The starting design is a nanobody that sits against a cupin domain-containing protein from Vibrio, touching it with all three CDR loops and some framework. Every structure and outcome here is a computational prediction, and none comes from an assay.

The target sequence: MNKHITMHLDNLTSYLKDKPSAEFEPLGFKGWRGRAVEASGLFTFMFDIAPDSEPYPLHTDHSAWLAYVIKGSGTLLGGTEPEDVTCEAKFQAGDYITFDPSTPHAWRNDKVSTQILFMKVA

The starting nanobody: QVQLVESGGGVVQAGGSLRLSCAASGSISGIFLRAWYRQAPGNVRRLVAAIIIPMGGTNYEDSVRGRFTISRDNAENTVSLQMNSLKPEDTAIYYCNVIYYDSSTRKTERSWGQGTQVTVSS

Predicted structure:
Amino acid sequence: MNKHITMHLDNLTSYLKDKPSAEFEPLGFKGWRGRAVEASGLFTFMFDIAPDSEPYPLHTDHSAWLAYVIKGSGTLLGGTEPEDVTCEAKFQAGDYITFDPSTPHAWRNDKVSTQILFMKVA
Amino acid sequence: QVQLVESGGGVVQAGGSLRLSCAASGSISGIFLRAWYRQAPGNVRRLVAAIIIPMGGTNYEDSVRGRFTISRDNAENTVSLQMNSLKPEDTAIYYCNVIYYDSSTRKTERSWGQGTQVTVSS
């Protein structure tokens, strides 16, 4: 299924090594699955979000994150409290999203299957 | 591997409060989900609350929503469950749980604590 392919160097000759990648795991919330891979000084986390998923409330994280929307669409919400949405932006497959450290955000699904890859320095 | 140590269980009167704590040690950099489960006598182990660590989203079982709060302390790598307005039906063994990526094995792993008893008397 999914692979984790690594290109290696040995005695000035490159070679390939592949192994099964981590599978998506249920996260304990309706419609949310995730998987993580840590390699090359990066931590990555991918959400797989079903159309009928539970809401993702306003939250923040200490790390800066870069995200890329692999498929699906939705609305990114900004604010300081759950009831205090001060800005929003639509996103779709192909979009990048960056989060400065400790930036509050939430999002609203368009009730479509959505996958978003999140990345940060490990 | 990740090791978990739970604390804070005990006996409390209905309407009272308890705070459970779970400290993680070992290969903790890959943790992406931390959760509390509980198991009442004669029942299966069920999710109570969870936090998705890299991004901080939280969710709760319906029967505890508004009464229990899961939180994390990144500096101590500790996750806590504040349990308020306790009811006799909250009586159970509470288990700390993590899901993490182990970069050395390239596998997703799950670890459980030993459990801590919470007993709520009428």

Numbering runs sequentially along each chain and follows no antibody scheme. The binder's F32 and L33 in CDR1, with I52, P54 and M55 in CDR2, cover a hydrophobic target surface that includes L27, F29, F45, F47, W65 and F118. In CDR3, Y101 lies along the target strand from A36 to E38, while R106 reaches target H4, T6 and K19.

Up, down or flat: how do the binder substitutions I53Y, P54L and R106S together affect predicted binding? Down. In the starting design, I53 only grazes target D61, but P54 rests on target W65 and R106 hydrogen-bonds to target T6. The variant cannot be placed reliably, and the blame cannot be divided among its substitutions.

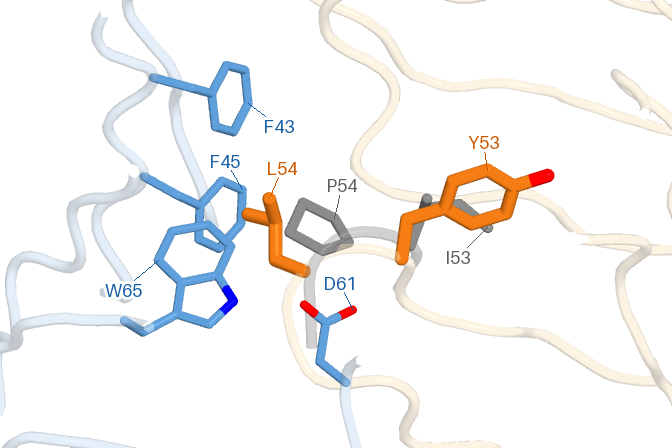
Binder P54L and I53Y near target F43, F45, D61 and W65, with old side chains gray, new ones orange and target residues blue. These views use one predicted model apiece and draw its polar contacts as dashes; the text counts only contacts that most of the models share.

True or false: P54V alone costs the binder some predicted binding? False; binding is about the same, so the starting design remains the incumbent, our best so far. Valine keeps contact with target W65 and adds F43 and F45, but the backbone hydrogen bond to W65 goes, as does the one from binder M55 to target H59. Gains and losses may cancel.

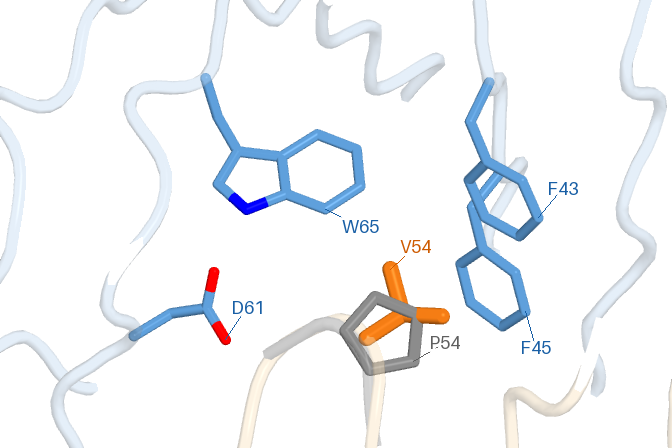
Binder P54V with target F43, F45, D61 and W65.

How is the computed favourability of binding affected by G30L, M55V and R106F? It goes down. These replace a CDR1 glycine beside target E38 and F43, shorten the methionine lying against target F47, W65 and F118, and remove the arginine bonded to target T6. With no dependable model of the new complex, any of them could be responsible.

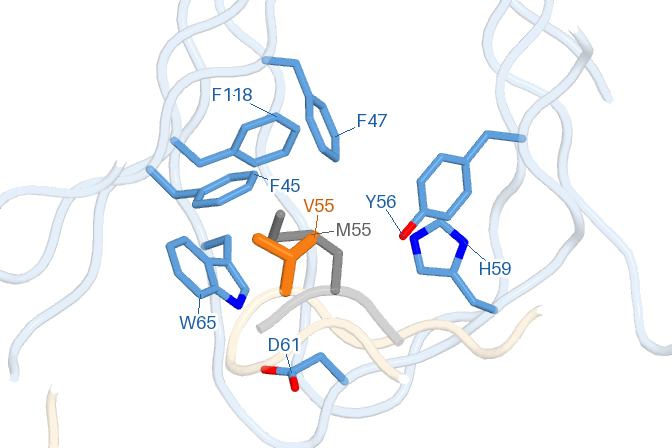
Binder M55V among target F45, F47, Y56, H59, W65 and F118.

Does G30D send predicted binding up, down or nowhere? Down. The glycine only brushes target E38 and F43, and the aspartate's placement is uncertain. A negative charge near E38 may be repelled, or the loop may need glycine's small size and flexibility.

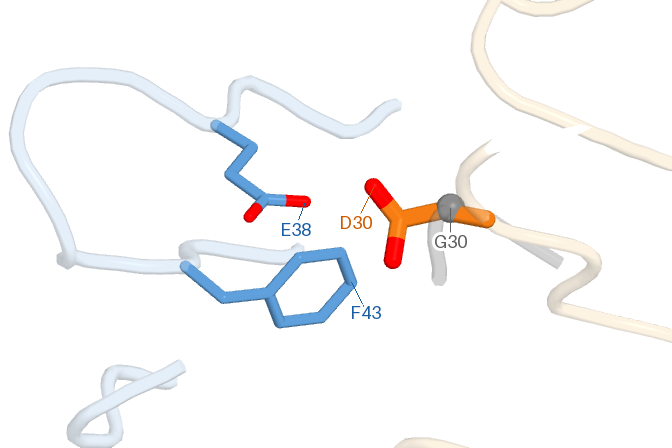
Binder G30D beside target E38 and F43.

True or false: Y101M is expected to weaken binding? True. The tyrosine spreads over target A22, A36, V37 and E38, whereas the methionine variant finds no convincing fit. A broad, rigid ring plausibly covers this strand better than a flexible chain.

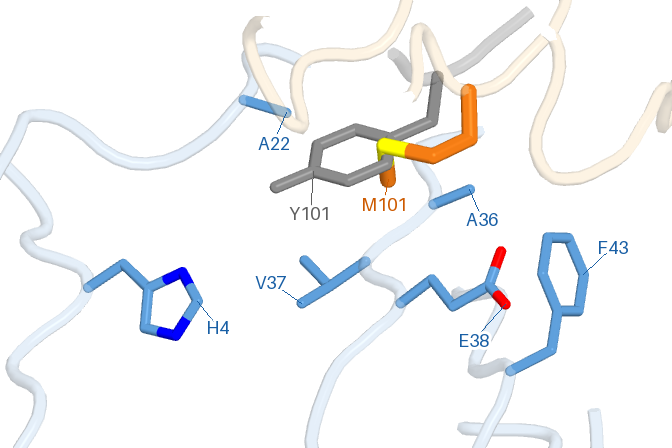
Binder Y101M with target A22, A36, V37 and E38.

What does M55Y do to the modelled favourability of binding? It lowers it. Methionine nestles among target F47, W65 and F118, with its backbone bonded to target H59. The tyrosine's position is unresolved, but a pliable, unbranched chain may fit between these rings more easily than another ring does.

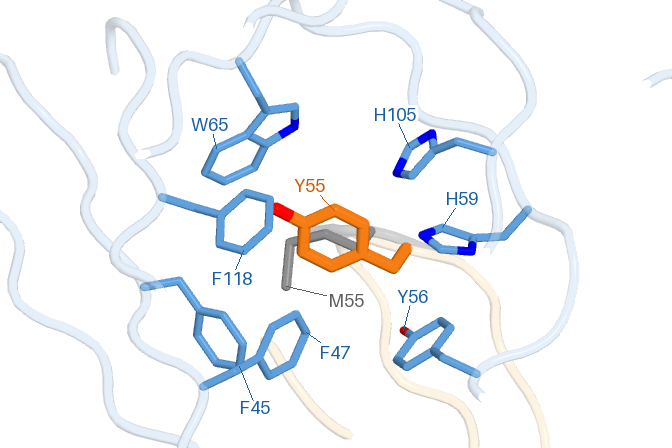
Binder M55Y among target F45, F47, H59, W65 and F118.

Up, down or flat: where does F32Y take predicted binding? Flat, and the incumbent keeps phenylalanine. Both rings lie against target L27, A36 and F45, so the added hydroxyl appears to contribute little.

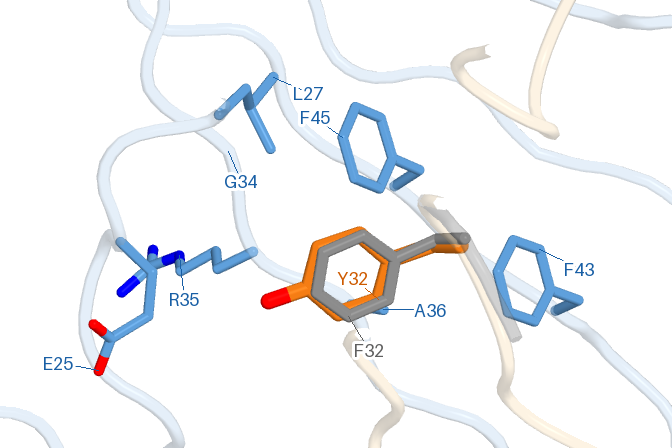
Binder F32Y with target L27, A36 and F45.

True or false: I53T gives up some predicted binding? False; binding is retained, though without a gain the substitution is left behind. Either side chain merely skims target D61, which suggests that this CDR2 position does little at the interface.

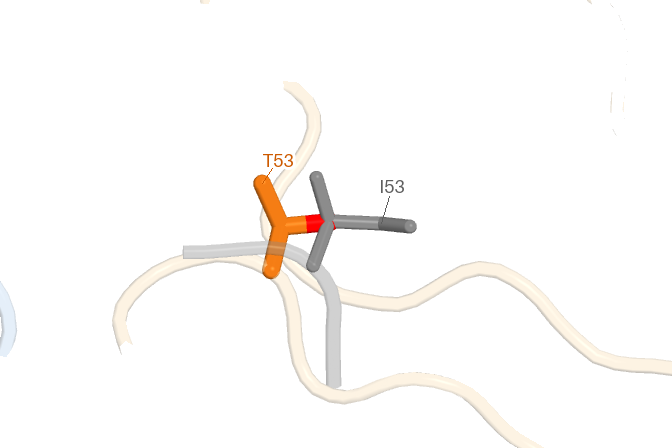
Binder I53T, with no target residue close enough to be drawn.

How does the computed favourability of binding respond to T108N? It goes up, and this step gives a new incumbent. The CDR3 threonine leans on target E25, while asparagine lies against target R35 and hydrogen-bonds to the backbone of A36. An amide suits an exposed strand backbone, which may explain the gain. Elsewhere, binder I99 meets target E25 and binder N59 bonds to the backbone of target G28, although binder A50 and I52 lose some packing.

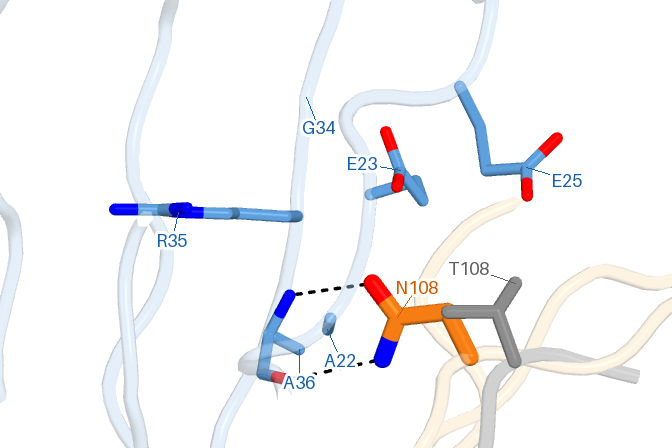
Binder T108N near target E25, R35 and A36.

With N108 in place, is predicted binding up, down or flat after T58A? Up, and A58 is carried forward. This CDR2 residue hardly reaches the target, passing near F29 and P57 as threonine and near Y56 and P57 as alanine, so its own contacts do not explain the result. The benefit may be indirect: binder L47 and A50 settle onto target F29, though binder N59 loses its bond to target G28 and binder R106 nears the like charge of target K19.

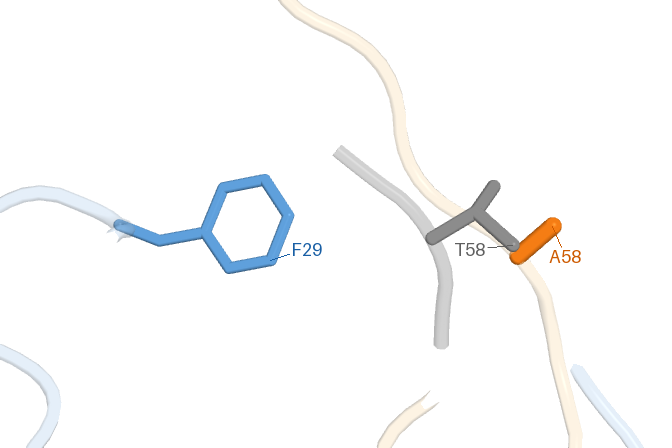
Binder T58A beside target F29.

True or false: combining I52M, P54V and R110N costs predicted binding? False; it gains, and all three join the incumbent. At position 52, methionine keeps target L27 and trades F29, F47 and Y56 for F45. At 54, valine keeps target F45 and W65 and trades F118 for F43. In CDR3, R110's hydrogen bond to the backbone of target P26 gives way to a glancing contact between N110 and target E25.

Binder M55 also gains packing on target F45 and W65 and a backbone bond to D61. CDR2 may sit better as a whole, but no single substitution can take the credit, and P54V alone was neutral on the starting design.

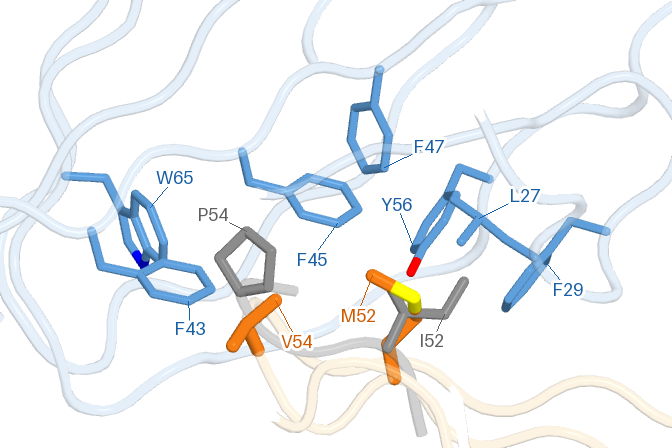
Binder I52M and P54V with target L27, F29, F43, F45, F47, Y56 and W65.

How is the predicted thermodynamic favourability of binding affected by L33N? It rises, making this variant the incumbent. Leucine simply touches target L27, whereas asparagine keeps that contact and hydrogen-bonds to the L27 backbone. That bond may steady the target loop, where binder A50 now meets target G28 and binder M52 meets target F29.

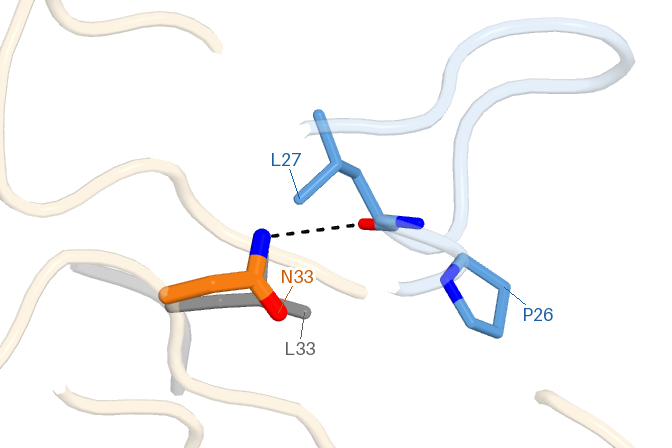
Binder L33N beside target P26 and L27.

Up, down or flat: what do F32G, V54I and N110Y do to expected binding? Far down. This step strips away the ring that covers target L27, A36 and F45, enlarges the valine against target F43 and W65, and replaces an asparagine that by now hydrogen-bonds to target E25. No trustworthy arrangement emerges, and the three effects cannot be separated.

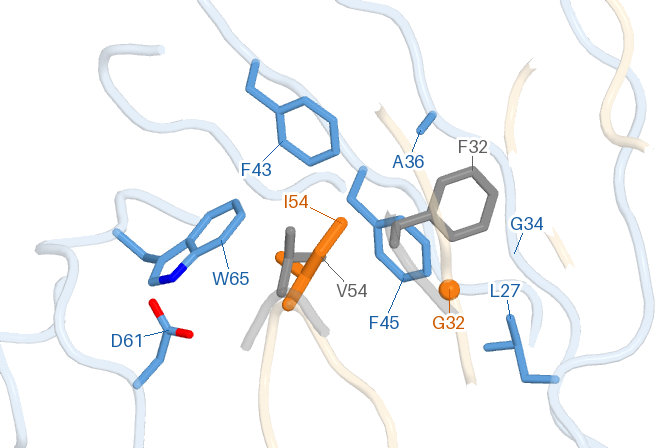
Binder V54I and F32G with target L27, A36, F43, F45 and W65.

True or false: M52H sacrifices predicted binding? True, and by a large margin. Histidine still touches target L27 and F45 but exchanges F29 for F47. Binder M55 shifts toward target Y56 and H59, losing W65 and its backbone bond to D61. A polar ring probably suits this oily patch less well than methionine or isoleucine.

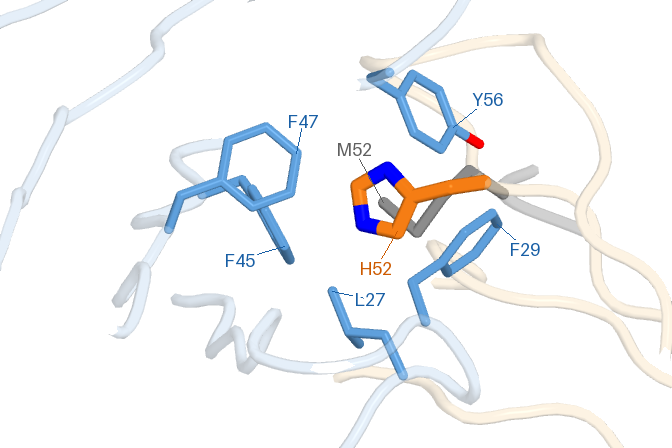
Binder M52H among target L27, F29, F45, F47 and Y56.

What happens to the computed favourability of binding with F32M? It falls sharply, and the incumbent stands. Methionine keeps target A36 and F45 but leaves L27 for R35, and binder M55 loses its backbone bond to target D61. Since tyrosine was tolerated here earlier, an aromatic ring seems to be what spans L27, A36 and F45.

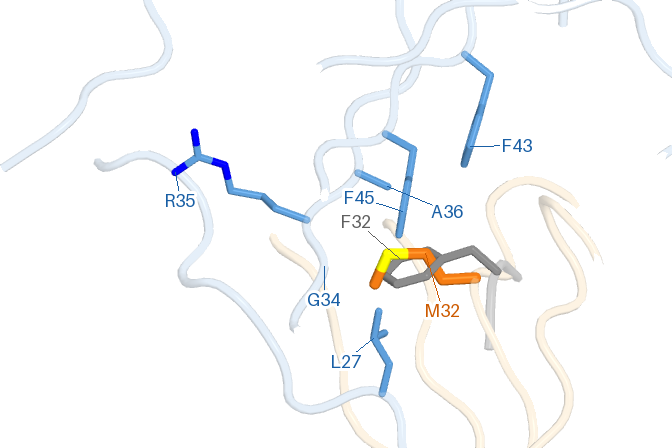
Binder F32M with target L27, R35, A36 and F45.

The best design overall is the one reached with L33N, which also carries I52M, P54V, T58A, T108N and R110N. It is predicted to bind far better than the start, and its interface is modelled with confidence.

Its sequence: QVQLVESGGGVVQAGGSLRLSCAASGSISGIFNRAWYRQAPGNVRRLVAAIMIVMGGANYEDSVRGRFTISRDNAENTVSLQMNSLKPEDTAIYYCNVIYYDSSTRKNENSWGQGTQVTVSS

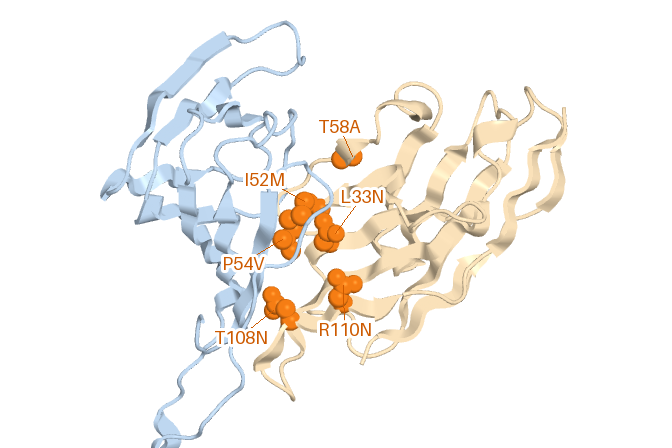
The whole final complex, with the target pale blue, the binder pale orange and the side chains that differ from the start as orange spheres.

So what does this target want from a binder? At the centre, the predictions favour hydrophobic side chains of particular shapes: an aromatic ring at binder position 32 over target L27, A36 and F45, a nonpolar chain such as methionine at 52, a compact valine or proline at 54 against target W65, and methionine at 55 among target F45, F47, W65 and F118. They also favour keeping tyrosine at 101 along the target strand.

Around that centre, they favour asparagines at binder positions 33 and 108, which hydrogen-bond to the target backbone at L27 and A36, and a small alanine at 58. Binder R106 and N110 bond to target T6 and E25, though neither is tested alone. The predictions argue against aspartate at 30, histidine at 52, tyrosine at 55, and giving up the ring at either 32 or 101.